A designed minibinder against an S-adenosylmethionine decarboxylase proenzyme

The target is an S-adenosylmethionine decarboxylase proenzyme from a marine sediment metagenome, and the chain used here may be only one domain of it. Enzymes of this family supply a building block for making polyamines.

Target sequence: MAILIIGGKARRNKEVLHDHDVLREWMPELCRLIGMKPVGDVHIQPYGHWEGGAPSAVQFVEESAILIHTYPERDYIEFVLHSCKAIPGEGPEGGPVTDAIVAQLALDVRERHYLGSFNWRTLSQ

The site is mostly a sheet surface. Its strands present greasy side chains (Ile3, Ile5, Val58, Phe60, Leu67) among polar and charged ones (His69, Glu78, His82, Glu111, His113). Tyr47, Tyr71 and Tyr76 add aromatic rings, Arg74 comes from a helix, and Met1, Glu63 and Cys84 lie in loops.

The binder is a 64-residue minibinder that meets this surface with its first and third helices and its C-terminal tail.

Starting design: MTPEEREIKALVILFFLSQAGKSPEELEEEGRELAKRISDPELREAFLKIVRIQIRMRFNPDRN

The predicted pose of the binder on its target:
């Protein structure tokens, strides 16, 4: 099991942070860019004081899920990839999934956490 | 994927979708209640670490 958590400020394509239709179209494309097959539709739950609600989104992929939470008033996105398997080429130092997300939004990464079986089952390293 | 790992995935999704309109204290309490469903102590601590990271990202903008 591996979990990738990225938080950062978007510098382009900021419509995905608040426009639900743009986000709904973008998430399956993001899945394809990172080599993951979307399963079913994007699930979006609006929240907060933003007009129409800022999105909390889930896109299921085969044996995994992508979760997005946005803060449009801060240009901020939280991205979570919860994978049942190792994420190919992804690790504590970065990887192609991180690079794709950064490129899509010109993301100014503020936090990144990679949580694999190694991080929880091995006390050193 | 083990049954416990499937349960953690479901709990992470549940926690992520339930965050709207809640305080950091409310989310911490909810995370602890959800963690009681996880019997493996190592996996329970993994879940709680995810909960704390998500709360920090949402409510600590100076680090974001």

Both the structures and the binding outcomes described here were computed from predicted interfaces; none has been measured. Each design was made from the best design so far and compared with it.

The first design carried four changes: M1E, F16I, R58W and N64M. It ranked worse and was set aside. In the starting design, Met1 lay against the target's Cys84, Phe16 against Leu67, Ile68 and His69, and Arg58 against Tyr71, while Asn64 hydrogen-bonded to Tyr76. None of the four replacements was placed reliably by the model. Losing the aromatic ring at 16 may have hurt, but the four changes cannot be separated.

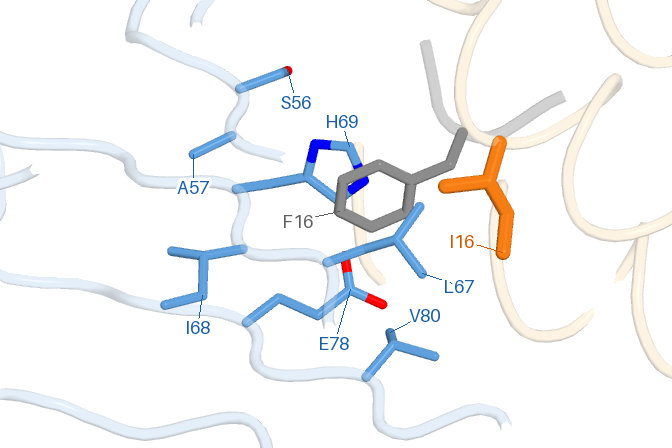
F16I in close-up, with the old side chain gray, the new one orange, and the target's Ser56, Ala57, Leu67, Ile68, His69, Glu78 and Val80 blue. In every panel, a dashed line is a polar contact in that particular model; some don't hold up in repeat predictions, and the text doesn't count them.

The next design combined L43M and E45K, both on helix 3. It ranked about level with the starting design, which remained the best. Neither original residue had a steady partner on the target. Met43 gained one, resting on Trp120, while Lys45 still had none. Contact at this edge of the site seems to have counted for little.

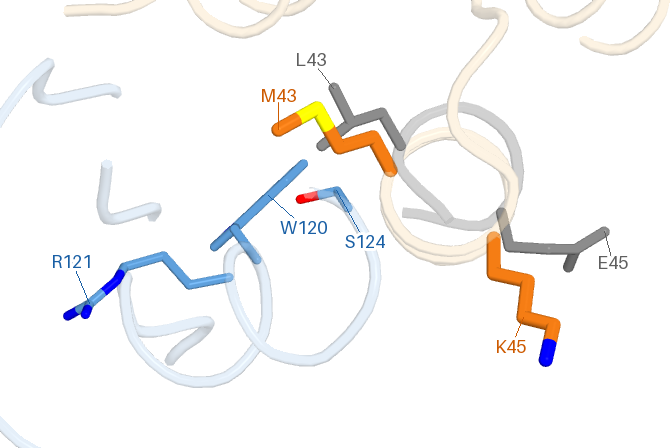
L43M and E45K in close-up, with the target's Trp120, Arg121 and Ser124.

K9V on helix 1 and Q54M on helix 3 came together in the following design. In silico it performed about as well as the best design so far, and neither change was kept. Lys9 had lain along the target's Ser64 and His82, and Gln54 had only grazed Glu78 and Val80. The new side chains were not placed dependably, so the contacts do not explain the even result.

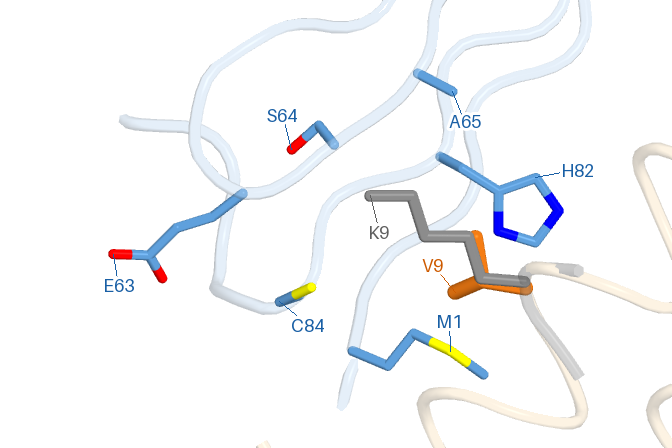
K9V in close-up, with the target's Met1, Glu63, Ser64, Ala65, His82 and Cys84.

Then came F16Y with I53E. This design was less likely to bind, by the model, and was dropped. Phe16 had covered Leu67, Ile68 and His69, and Ile53 had sat against Ile5 and His113 of the target. Both replacements lacked a trustworthy position. One plausible reason is that a negative charge at 53 suits greasy Ile5 poorly, though the tyrosine may share the blame.

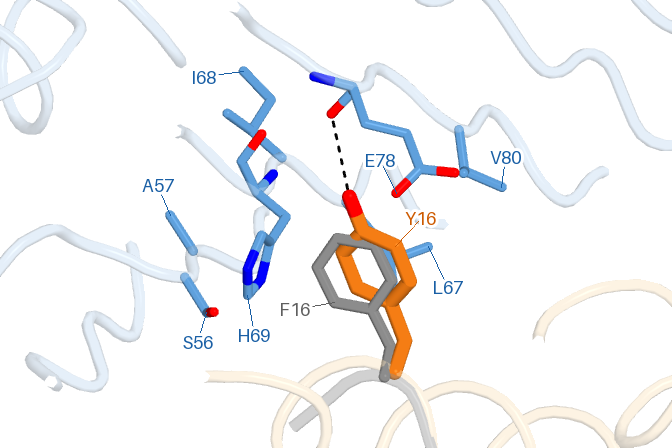
F16Y in close-up, with the target's Ser56, Ala57, Leu67, Ile68, His69, Glu78 and Val80.

Four changes made up the next design: L43K, E45A, R58K and R63Q. It ranked about the same, and the starting design stayed the reference. Lys43 now rested on the target's Phe118, and Ala45 touched nothing steadily. Lys58 kept only light contact with Trp50, Tyr71 and Arg74, giving up the backbone hydrogen bond to Arg74, and Gln63 lost a faint touch on Arg110 and Glu111. Phe16 meanwhile gained contacts with Glu78 and Val80 and a backbone hydrogen bond to His69, which may have offset the losses.

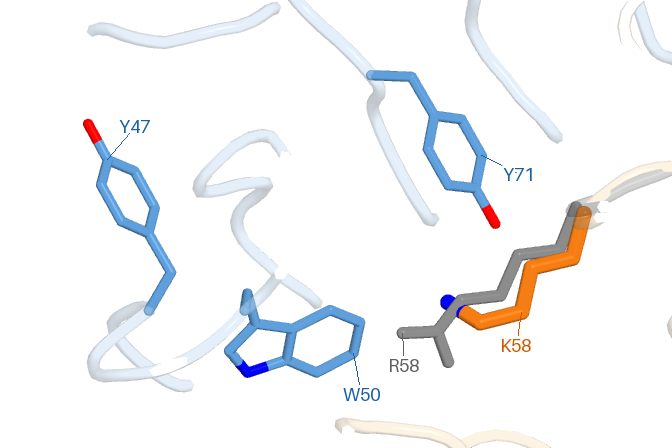
R58K in close-up, with the target's Tyr47, Trp50 and Tyr71.

A20F, in the loop after helix 1, was paired with E42W at the start of helix 3. The model saw no real difference in expected binding, and the changes were not carried forward. Phe20 kept Ala20's contact with the target's Tyr47 and added Gly48, while Trp42 lay against Arg121, where Glu42 had brushed Trp120. The extra aromatic surface apparently brought no clear advantage.

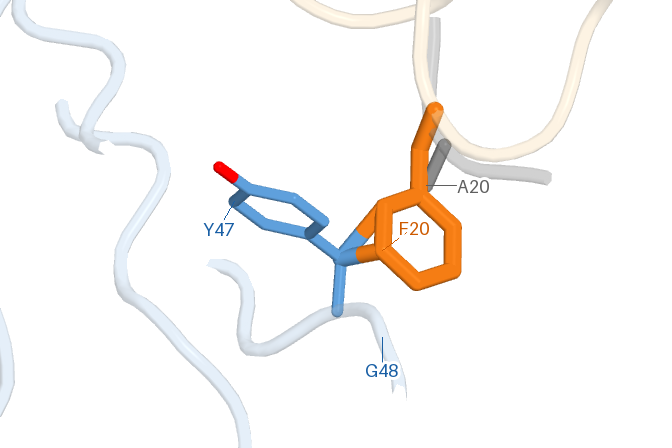
A20F in close-up, with the target's Tyr47 and Gly48.

A single change, R56H, defined the next design. It ranked level with the best design so far, which was retained. Arg56 had formed a salt bridge with the target's Glu111 and a hydrogen bond to His113; His56 kept only a hydrogen bond, to Glu111. That surviving polar link may be why the smaller side chain was tolerated.

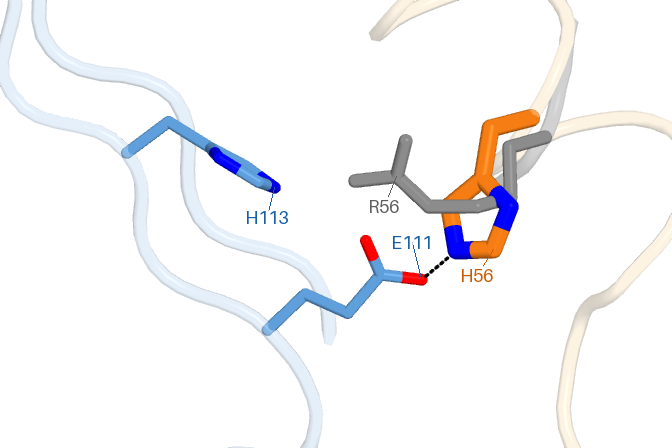
R56H in close-up, with the target's Glu111 and His113.

E5T, near the start of helix 1, was also tested alone. Its predicted binding was about the same, and Glu5 was kept. Glu5 had rested on the target's Met1, whereas Thr5 touched Met1, Cys84 and Trp120 only lightly. The charge at this position does not appear to matter much.

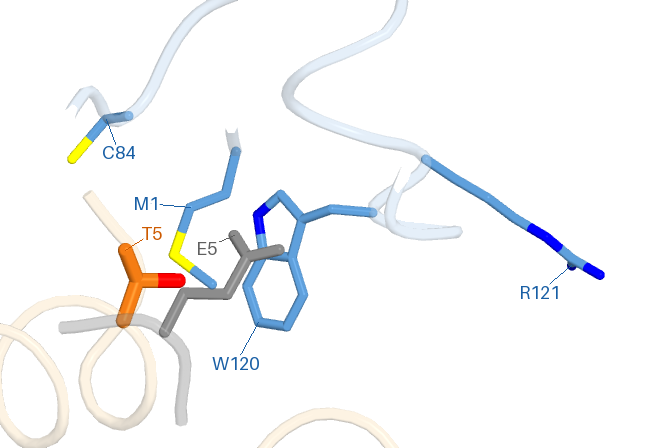
E5T in close-up, with the target's Met1, Cys84, Trp120 and Arg121.

Next, A46I was made on its own in helix 3. It outperformed the starting design in silico and became the best design so far, so Ile46 was carried forward. The direct contacts do not account for this: Ala46 had lain on the target's Trp120, while Ile46 only skimmed Ile3, Gly116 and Phe118. Elsewhere, Phe16 and Leu17 gained backbone hydrogen bonds to His69 and Gln45, and Arg58 gained a hydrogen bond to Tyr47. The gain may therefore be indirect.

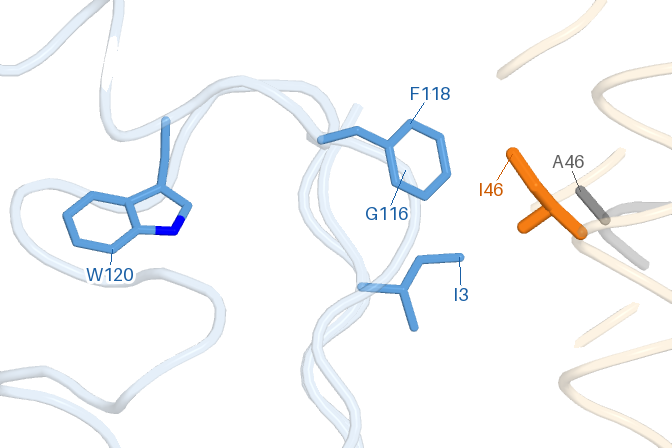
A46I in close-up, with the target's Ile3, Gly116, Phe118 and Trp120.

On that new background, F16I was combined with P61A. The design ranked worse, and neither change was kept. Ile16 held on to the target's Leu67 but lost Ile68, His69 and the backbone hydrogen bond to His69. Ala61 lost Pro61's contact with Arg74, and Leu17 lost its bond to Gln45. The smaller, non-aromatic side chain at 16 probably covered less of the surface, although P61A could have contributed.

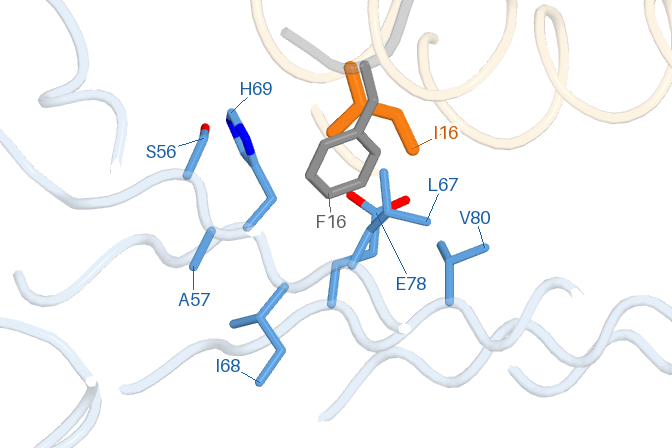
F16I in close-up on the Ile46 background, with the target's Ser56, Ala57, Leu67, Ile68, His69, Glu78 and Val80.

K9D and F16L were the changes in the following design. By the model it was less likely to bind, and it was not adopted. Asp9 hydrogen-bonded to the target's His82 but gave up Lys9's contacts with Ser64. Leu16 touched Leu67, His69 and Val80, yet lost Ile68 and the backbone bond to His69. Leucine, like isoleucine, lacks the aromatic ring, which may matter here, but the effect of Asp9 cannot be separated out.

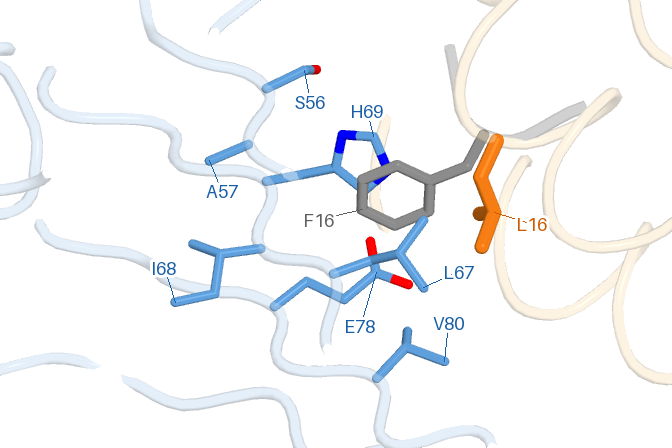
F16L in close-up, with the target's Ser56, Ala57, Leu67, Ile68, His69, Glu78 and Val80.

Q19L, at the end of helix 1, was tried alone. It underperformed in silico, and Gln19 stayed. Gln19 had lain against the target's His69; Leu19 only brushed Tyr47. The backbone hydrogen bonds of Phe16 and Leu17 disappeared as well. A greasy side chain may suit these polar neighbors less well than glutamine.

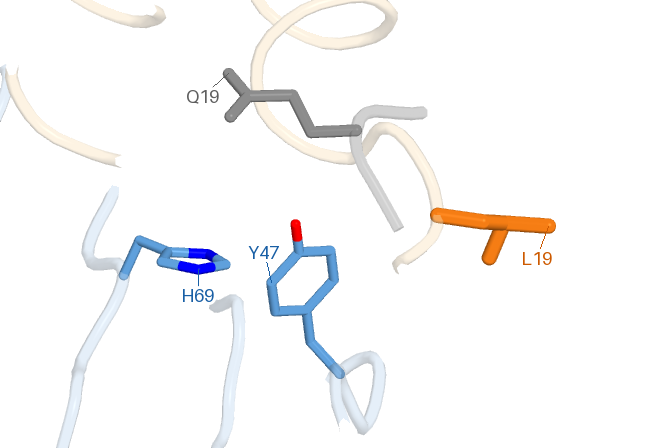
Q19L in close-up, with the target's Tyr47 and His69.

Another single change, K49N, fell on helix 3. The design ranked worse than the best design so far and was discarded. Lys49 had rested along the target's Leu115, while Asn49 had no reliable placement. Asparagine is shorter, so it may not have replaced that contact.

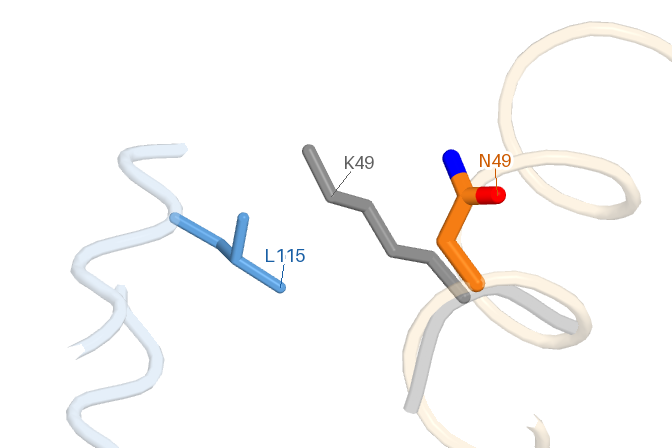
K49N in close-up, with the target's Leu115.

The next design brought together M1Q, G21F, M57V and D62G. It was predicted to bind less well, and all four changes were dropped. Gln1 still met the target's Cys84, and Phe21 gained Tyr47 and Trp50. Val57 kept Glu78 and Glu111 but lost Ile5 and Gly7, and Gly62 exchanged a faint touch on the target's Lys9 for one on Arg110. The smaller side chain at 57 may have cost greasy contact, but no one change can be held responsible.

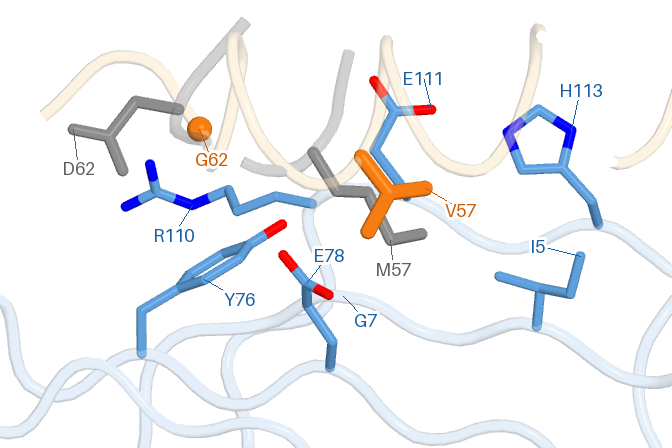
M57V and D62G in close-up, with the target's Ile5, Gly7, Tyr76, Glu78, Arg110, Glu111 and His113.

I8H on helix 1 and I50V on helix 3 were then introduced as a pair. This design ranked far better and became the best design so far, with both changes carried forward. His8 kept Ile8's contact with the target's Met1 and added a hydrogen bond to His82. Val50 stayed on Ile3 and Ile5 but let go of Leu115. The new polar link from His8 may have helped, though the pair was never split.

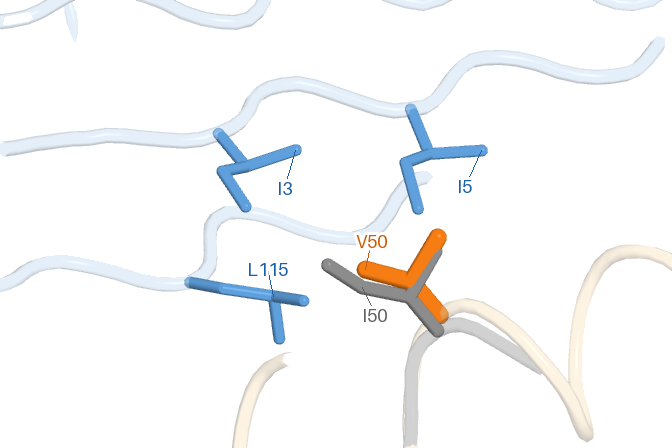
I50V in close-up, with the target's Ile3, Ile5 and Leu115.

K9Q, A20E, E28R and E45A were added to that design together. The result ranked better again, and all four changes were kept. Gln9 still lay on the target's Ala65 and His82 but lost Ser64, and Glu20 lightly touched Pro46, Tyr47 and Gly48. Positions 28 and 45 had no steady target contact before or after. Asn64 gained a backbone hydrogen bond to the target's Lys9, while Gln19 lost His69. These shifts do not clearly explain the gain.

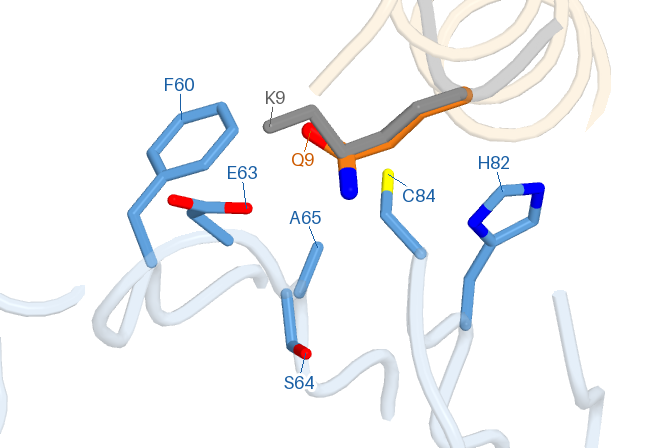
K9Q in close-up, with the target's Phe60, Glu63, Ser64, Ala65, His82 and Cys84.

That last design was the best overall, and it ranked far better than the starting design. It differs by I8H, K9Q, A20E, E28R, E45A, A46I and I50V.

Final design: MTPEEREHQALVILFFLSQEGKSPEELREEGRELAKRISDPELRAIFLKVVRIQIRMRFNPDRN

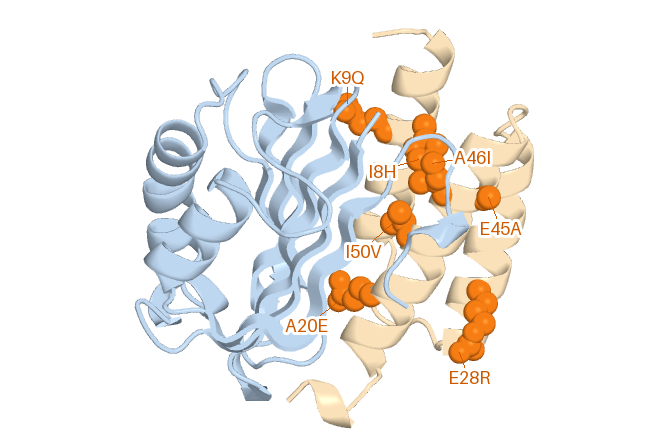
The whole final complex, with the target pale blue, the binder pale orange, and the side chains that differ from the starting design shown as orange spheres.

For this target, the predictions favor a greasy core with polar groups around it. On helix 1, Phe16 covers Leu67, Ile68 and His69. Isoleucine, leucine and tyrosine there all appeared in designs that ranked worse, always alongside other changes, so keeping phenylalanine is the cautious choice. Ile13 and Leu17 add greasy contact with Val58. On helix 3, Val50 and Ile53 meet Ile5, and a charge at 53 is best avoided, though it was tested only beside F16Y. Met57 also reaches Ile5, and valine there remains doubtful.

The clearest lessons come from changes made alone: isoleucine is favored over alanine at 46, glutamine over leucine at 19, and lysine over asparagine at 49. Histidine at 8, able to bond with His82, is promising but was tested only with I50V.

Around the core, the target's Glu111 favors a basic partner. Arg56 and Arg63 both form salt bridges with it in the final model, although histidine at 56 did about as well as arginine. Asn64 bonds with Arg74, and Arg58 with Tyr47. Position 5 tolerated threonine, and position 9 accepted more than one side chain, with aspartate doubtful. More contact at the edges, as with tryptophan at 42 or phenylalanine at 20, brought no clear predicted benefit.